# Minibinder design against MoaC

The target was cyclic pyranopterin monophosphate synthase MoaC from a Chloroflexota bacterium, an enzyme of molybdenum cofactor biosynthesis.

Target sequence: MSEEQSINMSDISNKESSNRYASAMCEVVVNQEIIDKINNHSLPKGDIIAAAKLAGILAVKKTHEMIPLCHAIPVSNADVSILLPNIQEDKLVIKIISVVESFYKTGVEMEALAAVSIAGLTIYDMTKSISHSVELKNIRLLEKRGGKSGDYKAKN

Starting minibinder, 63 residues: GKNFDDILDRIGKEDVEIEQEDPNTRKVTFEDGDYVLVKKEDDELILTLFDKDGNELEKASSN

Predicted starting complex, target first:
Amino acid sequence: MSEEQSINMSDISNKESSNRYASAMCEVVVNQEIIDKINNHSLPKGDIIAAAKLAGILAVKKTHEMIPLCHAIPVSNADVSILLPNIQEDKLVIKIISVVESFYKTGVEMEALAAVSIAGLTIYDMTKSISHSVELKNIRLLEKRGGKSGDYKAKN
Amino acid sequence: GKNFDDILDRIGKEDVEIEQEDPNTRKVTFEDGDYVLVKKEDDELILTLFDKDGNELEKASSN
Repeated sequence: MSEEQSINMSDISNKESSNRYASAMCEVVVNQEIIDKINNHSLPKGDIIAAAKLAGILAVKKTHEMIPLCHAIPVSNADVSILLPNIQEDKLVIKIISVVESFYKTGVEMEALAAVSIAGLTIYDMTKSISHSVELKNIRLLEKRGGKSGDYKAKN
Repeated sequence: GKNFDDILDRIGKEDVEIEQEDPNTRKVTFEDGDYVLVKKEDDELILTLFDKDGNELEKASSN
């Protein structure tokens, strides 16, 4: 009925390594009090940007431990960017963007997604004393390059 | 600051082993034996980079 790997990890033993790139995003919906405290450096738990970046990068390294069917991948670059809304924006959204690169037999989409998800949860943790209404939204892949399934780039 | 971002960049670009040393300390070990201790102290993260022999190379905080 099913292929022998249909419920197991993909068998990549016969695949060749290639350059792999993935980028993902997450949006963290906040309120004005949170933004004011970030801009004034007055959050009780310190520098939210530094903490979220660290958390996202470590999550890349731990993705295969958290997502059981993901392979351990030798990542050659993991970067997490945190973008605060400026005063001209009518949405109060912190944008998180990851970039993950590898030379390997499978892609790094899950690592990129894990990075923004855990960075977003770190922002939640650091702001929850101010508001329980913080939300993580729009967790998605922005771009992938490499591999036999072809390239992907989100339109918006 | 700058030292914090430099340590993050190295972690992102190299293979690492990550282990919990004690409830407040994680250890991130590079292949060459250098390592970073990640400590949460009160309301800040402290990253301290050591060489494989335990000599402090850099120290940075999230503040």

The site centred on a target helix, where nonpolar Ala50, Leu54, Ile57 and Leu58 lay among Lys53, Lys61 and Lys62. It was flanked by a loop carrying Asp47 and a strand carrying Asn77 and Ala78. All structures and binding changes here came from computational prediction, and none was measured.

Each step modified the current lead, initially the starting design, and was compared with it. Substitutions always refer to the binder.

Step 1. R26E/S62A changed binder Arg26, a strand residue that grazed target Leu58, and Ser62, a loop residue resting against target Asp47. The pair was predicted to improve binding and became the current lead. Glu26 formed a salt bridge with target Lys62, and Ala62 made a backbone hydrogen bond with Asp47. Binder Asp15 also reached target Pro74, while binder Lys13 left target Asn77. Reversing a positive charge beside a lysine-rich helix plausibly helped, although the substitutions were not tested separately.

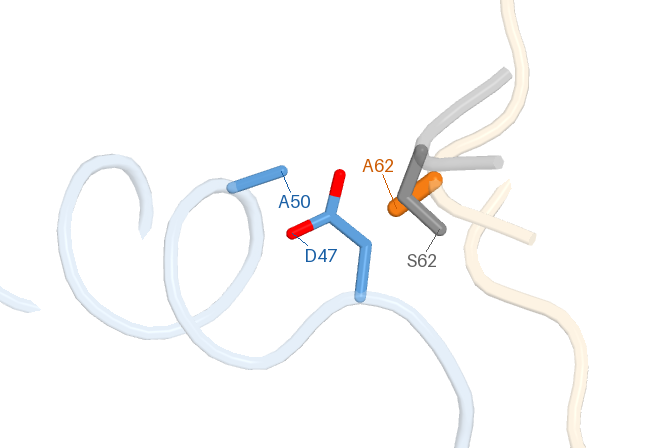
S62A near target Asp47 and Ala50, with the old side chain in gray, the new one in orange and target residues in blue. Dashes in these pictures mark polar contacts in a single prediction; the text goes by what most predictions agree on, which may be fewer bonds.

Step 2. In F4Y/D43E, binder Phe4 in the helix had lain against target Ala50 and Leu54, and loop residue Asp43 had skimmed target Pro44 and Lys45. The predicted effect was neutral, so the current lead stayed. Tyr4 remained on Ala50 and hydrogen-bonded to its backbone but lost Leu54, perhaps an even trade. Glu43 was as peripheral as the aspartate.

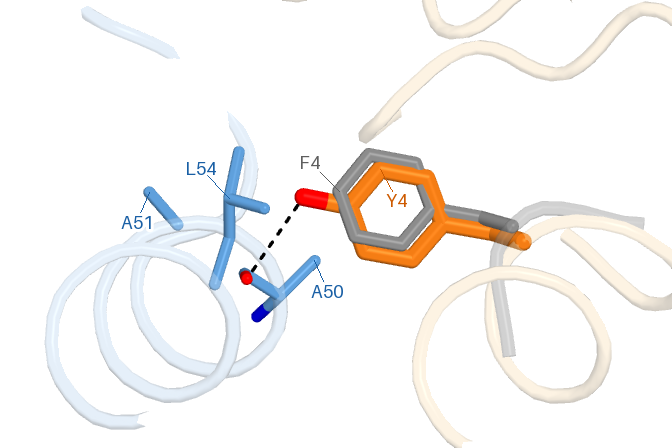
F4Y with target Ala50, Ala51 and Leu54.

Step 3. I11V/E26S altered binder Ile11, whose side chain met target Ile57 and whose backbone bonded to target Lys61, along with Glu26, the partner of target Lys62. Predicted affinity was much lower, and neither was kept. Val11 preserved the isoleucine's contacts, but Ser26 had no lasting contact. Binder Lys13 regained target Asn77 and Asp15 lost target Pro74. The missing salt bridge was the likeliest cause, though the smaller valine may have contributed.

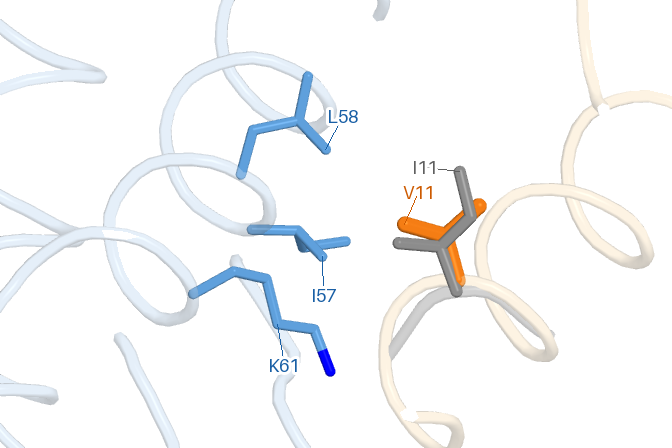
I11V with target Ile57, Leu58 and Lys61.

Step 4. G1E/E26I replaced the binder's terminal Gly1, which had no stable contact, and Glu26, which paired with target Lys62. The variant underperformed in silico and was dropped. Neither new residue engaged the target. Binder Ile18 and Val38 picked up target Leu58 and Leu54, respectively, but binder Asp15, Leu45 and Ala62 lost their links to target Pro74, Leu54 and Asp47. Isoleucine cannot pair with a lysine's charge, which again suggested that the carboxylate mattered.

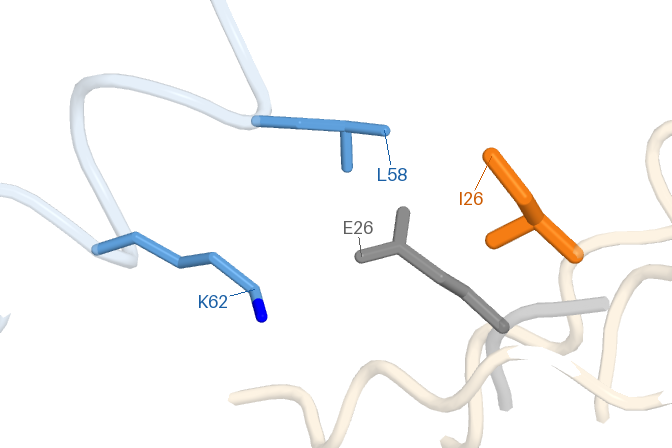
E26I with target Leu58 and Lys62.

Step 5. F30L/A62S involved binder Phe30, a strand residue outside the interface, and Ala62, bonded through its backbone to target Asp47. Predicted affinity was essentially unchanged, and the current lead stood. Leu30 stayed out of contact, and Ser62 kept the hydrogen bond, which needs no particular side chain. New contacts from binder Asp43 to target Lys45 and from binder Leu47 to target Leu54 brought no evident gain.

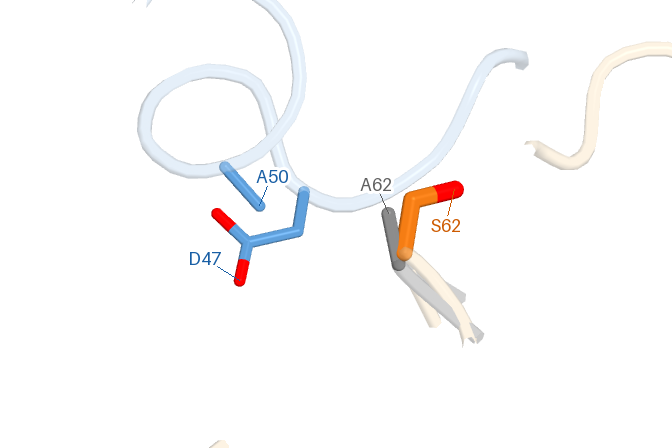
A62S with target Asp47 and Ala50.

Step 6. I11W/D43W put tryptophans at binder Ile11, which touched target Ile57 and Lys61, and Asp43, on the fringe of target Pro44 and Lys45. This was predicted to be strongly deleterious and was discarded. The binder could not be placed reliably, so new contacts could not be read. An indole ring may have been too large for the space against the target helix, though position 43 could share the blame.

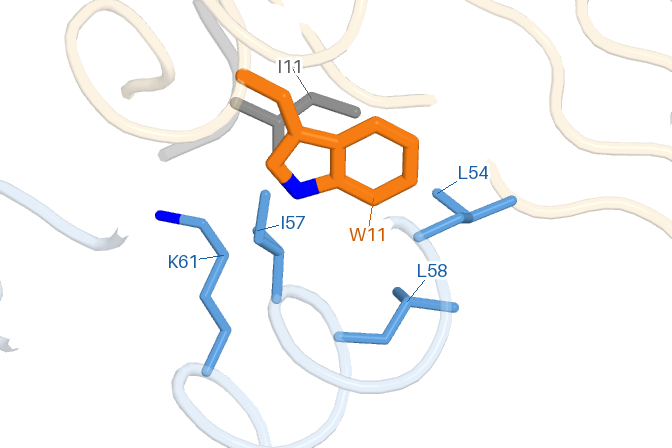
I11W with target Leu54, Ile57, Leu58 and Lys61.

Step 7. G12L/E14F changed binder Gly12, in the helix, and Glu14, in the following loop, whose backbones bonded to target Ala78 and Lys61, respectively. The variant was predicted to bind far more weakly and was set aside. No dependable binding mode emerged. Glycine lets two backbones approach closely, so a leucine probably obstructed the approach to Ala78; the phenylalanine's part was unresolved.

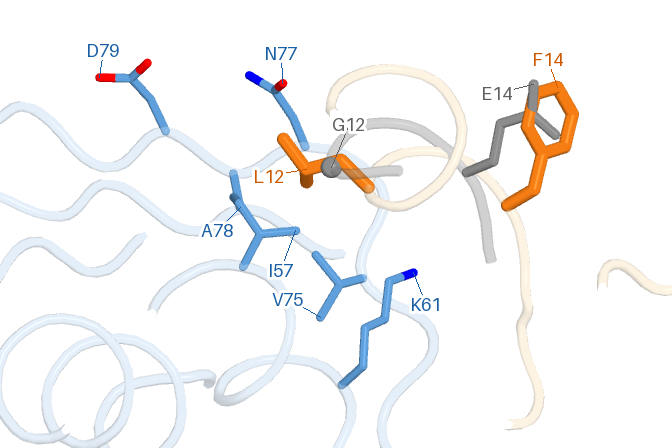
G12L/E14F with target Ile57, Lys61, Val75, Asn77, Ala78 and Asp79.

Step 8. L8W/G12W enlarged binder Leu8, seated against target Lys53, Leu54 and Ile57, and Gly12, the backbone partner of target Ala78. It underperformed badly in silico, leaving the current lead in place. The modelled arrangement was too uncertain to interpret. Two bulky rings on the same face of the binder helix may have held it away from the target.

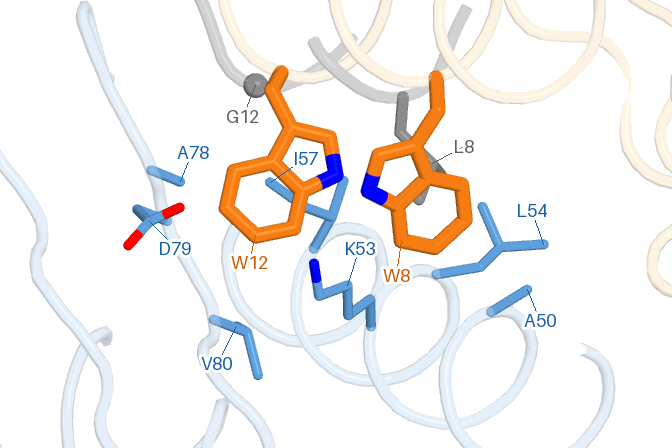
L8W/G12W with target Ala50, Lys53, Leu54, Ile57, Ala78, Asp79 and Val80.

Step 9. I11A/L45F changed binder Ile11, beside target Ile57 and Lys61, and Leu45, a strand residue against target Ala51 and Leu54. The pair was predicted to impair binding and was not retained. Ala11 kept the backbone bond to Lys61 but lost Ile57, while Phe45 exchanged Leu54 for target Met126. The binder shifted, gaining contacts with target Leu58 and Asn77 but losing those with Pro74 and Asp47. Shrinking one nonpolar residue while enlarging another probably upset the fit.

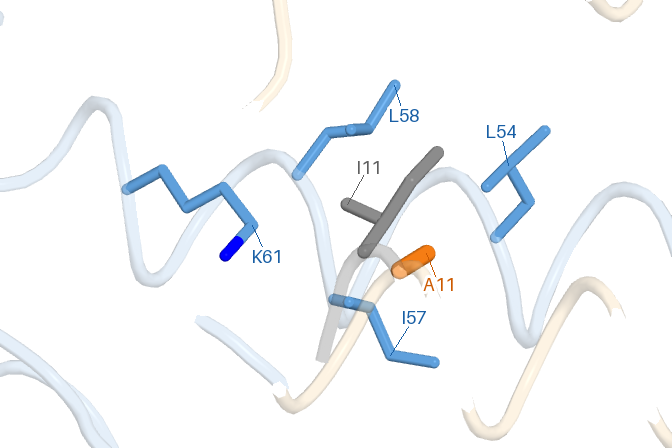
I11A with target Leu54, Ile57, Leu58 and Lys61.

Step 10. I11W/A62H combined substitutions at binder Ile11, next to target Ile57 and Lys61, and Ala62, bonded to target Asp47. Predicted affinity was far lower, and the current lead remained. The position of the binder was left uncertain. Trp11 was shared with step 6, strengthening the suspicion that it was too bulky, although histidine could also have crowded the Asp47 loop.

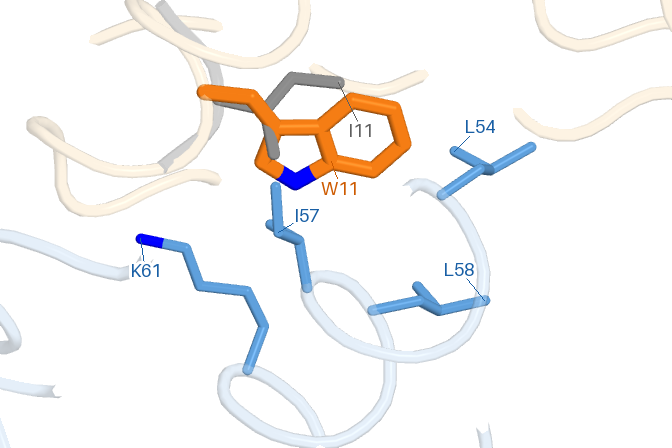
I11W with target Leu54, Ile57, Leu58 and Lys61.

Step 11. V16D/I18W replaced binder Val16, a loop residue against target Lys61, and Ile18, a strand residue against target Lys61 and Lys62. The substitutions were predicted to impair binding severely and were dropped. They yielded no trustworthy model of the complex. Valine and isoleucine can cover the nonpolar stems of lysines, and a short carboxylate and a large ring probably did this poorly, despite the favorable charge.

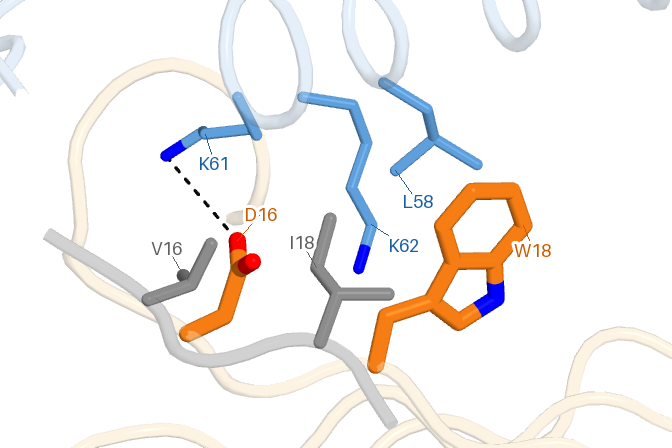
V16D/I18W with target Leu58, Lys61 and Lys62.

Step 12. F4Y/A62S revisited binder Phe4, on target Ala50 and Leu54, and Ala62, bonded to target Asp47. The combination outperformed the current lead in silico and replaced it. Tyr4 again hydrogen-bonded to the Ala50 backbone. Ser62 only brushed Asp47 and Ala50, but binder Asn63 now bonded to the Asp47 backbone, and binder Lys13 and Asp43 met target Asn77 and Lys45. Each substitution had appeared in a neutral pair, so the gain may have come from a joint adjustment around the Asp47 loop.

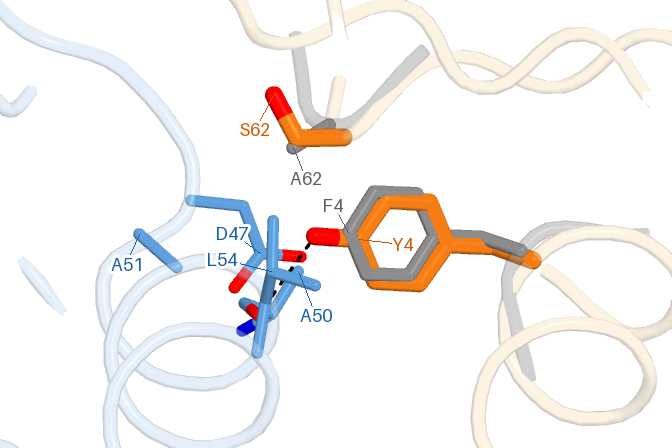
F4Y/A62S with target Asp47, Ala50, Ala51 and Leu54.

Step 13. I11L/G12D altered binder Ile11, against target Ile57, and Gly12, bonded to target Ala78; both backbones also bonded to target Lys61. A much lower affinity was predicted, and the pair was rejected. The binder had no reliable placement. Since leucine is the same size as isoleucine, the side chain added at position 12 was the stronger suspect, consistent with steps 7 and 8.

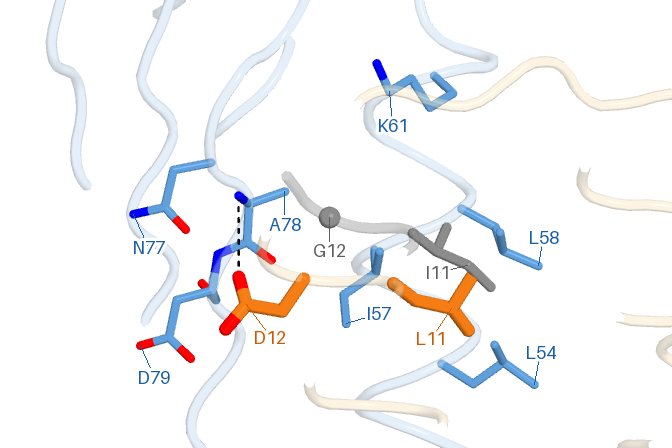
I11L/G12D with target Leu54, Ile57, Leu58, Lys61, Asn77, Ala78 and Asp79.

Step 14. L8W/S62K changed binder Leu8, nestled among target Lys53, Leu54 and Ile57, and Ser62, lightly touching target Asp47 and Ala50. The variant was predicted to bind much more weakly and went no further. How it sat on the target was unresolved. As in step 8, tryptophan may have overfilled the leucine's space, and a long lysine may also have fitted poorly despite the nearby aspartate.

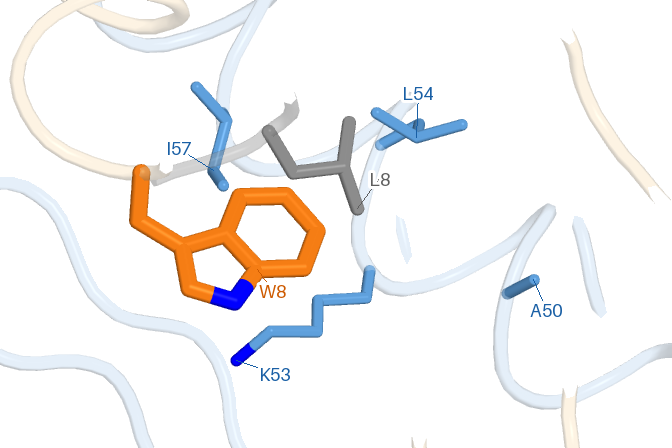
L8W with target Ala50, Lys53, Leu54 and Ile57.

Step 15. D15E/L45R replaced binder Asp15, a loop residue on target Pro74, and Leu45, on target Ala51 and Leu54. The change was predicted to be deleterious, so the current lead was kept. Glu15 still met Pro74, whereas Arg45 touched Leu54 but lost Ala51. Binder Val38 and Leu47 also reached Leu54. Placing a charge on this nonpolar patch was the more likely cost.

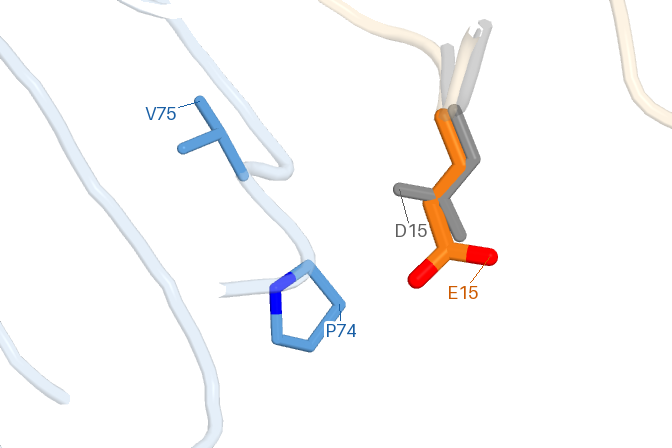
D15E with target Pro74 and Val75.

Step 16. S62I/N63H altered the binder's tail, where Ser62 skimmed target Asp47 and Ala50 and Asn63 bonded to the Asp47 backbone. It strongly underperformed in silico and was abandoned. Ile62 lay against target Ala50, Ala51 and Leu54, and His63 made a backbone bond with Asp47. Binder Tyr4 switched its hydrogen bond from Ala50 to Asp47, binder Leu8 lost target Lys53, and binder Lys13 traded packing for a hydrogen bond with target Asn77. The isoleucine may have gained its contacts by nudging the binder helix aside.

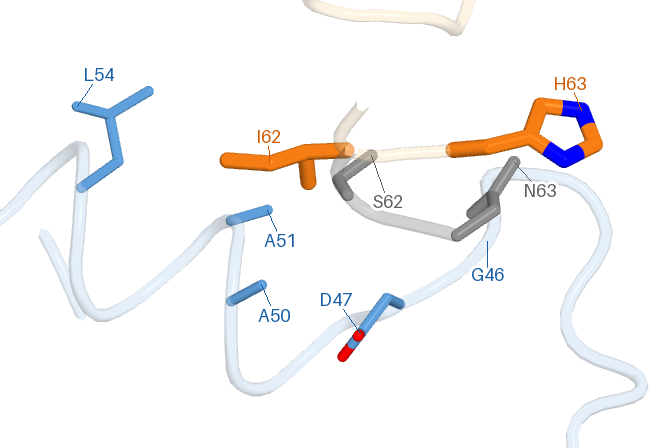
S62I/N63H with target Gly46, Asp47, Ala50, Ala51 and Leu54.

Step 17. V38F/D43F changed binder Val38, a strand residue just reaching target Leu54, and Asp43, against target Lys45. The pair was predicted to impair binding greatly and was not adopted. Phe38 met Leu54 and Leu58, but Phe43 had no consistent contact. Binder Leu45 lost target Ala51, and binder Asn63 lost its bond to target Asp47. The ring at 38 may have wedged the surfaces apart, or the Lys45 loop may have needed a polar neighbor.

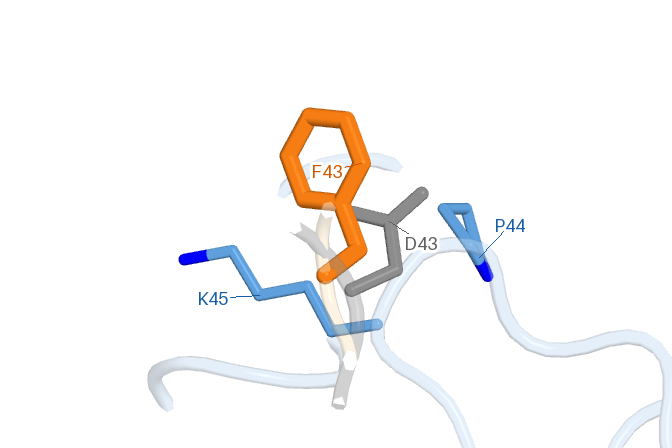
D43F with target Pro44 and Lys45.

Step 18. E26W/N63A replaced binder Glu26, salt-bridged to target Lys62, and Asn63, hydrogen-bonded to target Asp47. Predicted affinity was far below that of the current lead, which stayed. Trp26 found no stable partner and Ala63 only grazed Asp47. Losing both polar links probably explained the drop, in line with the earlier substitutions of Glu26.

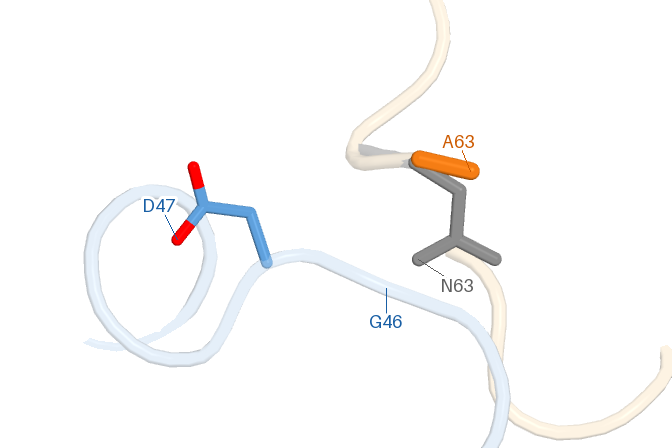
N63A with target Gly46 and Asp47.

Step 19. D43N/L45I modified binder Asp43, on target Lys45, and Leu45, on target Ala51 and Leu54. The variant was predicted to bind more tightly and became the current lead. Asn43 and Ile45 touched the same residues as before, so the contacts did not explain the gain. Isoleucine's preference for strands may have helped, but neither substitution was tested alone.

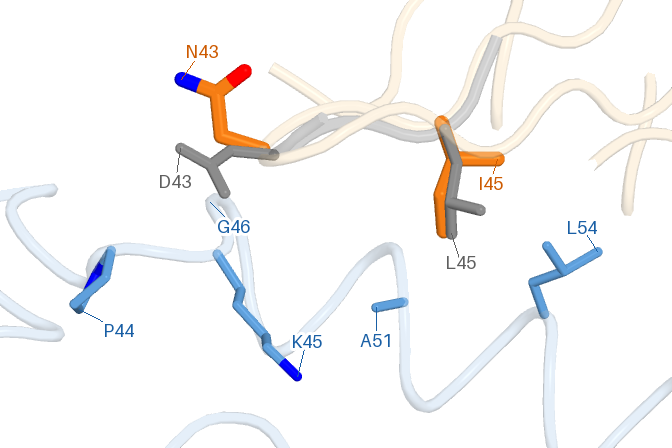
D43N/L45I with target Pro44, Lys45, Gly46, Ala51 and Leu54.

The step 19 design was the best overall. It had a confidently modelled interface and was predicted to bind far more tightly than the start. It carried F4Y/R26E/D43N/L45I, with position 62 back at serine.

Final sequence: GKNYDDILDRIGKEDVEIEQEDPNTEKVTFEDGDYVLVKKEDNEIILTLFDKDGNELEKASSN

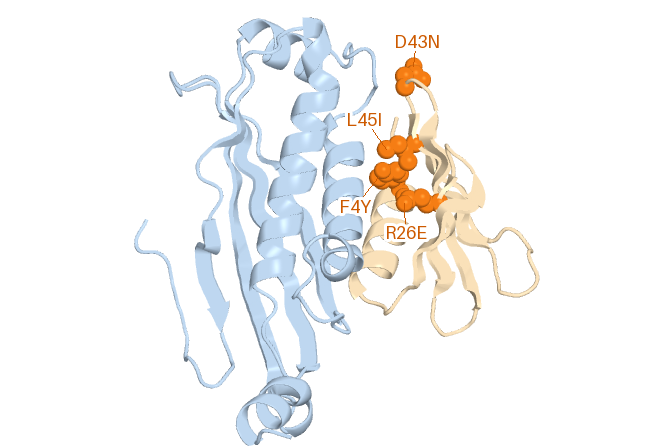
The final complex, with the target in pale blue, the binder in pale orange and side chains that differ from the start as orange spheres.

The predictions favored moderately sized aliphatic binder residues along the target helix: Leu8 against Lys53, Leu54 and Ile57, Val16 and Ile18 against the Lys61 and Lys62 stretch, and Ile45 against Ala51 and Leu54. They also favored keeping binder Ile11, although its contact with target Ile57 was no longer evident in the final model. The binder backbone at 11, 12 and 14 bonded to target Lys61, and Gly12 appeared to leave room for the backbone bond to target Ala78.

Around this core, the predictions favored binder Glu26 opposite target Lys62, Tyr4 bonded to target Ala50, a small polar residue at 43 beside target Lys45, and a small residue at 62 followed by Asn63 at target Asp47. They disfavored any tested side chain at binder position 12, tryptophan at 8, 11 or 18, arginine or phenylalanine at 45, large residues at 62, and loss of the acid at 26. Because substitutions came in pairs, these preferences remain inferences, best supported where a pattern recurred.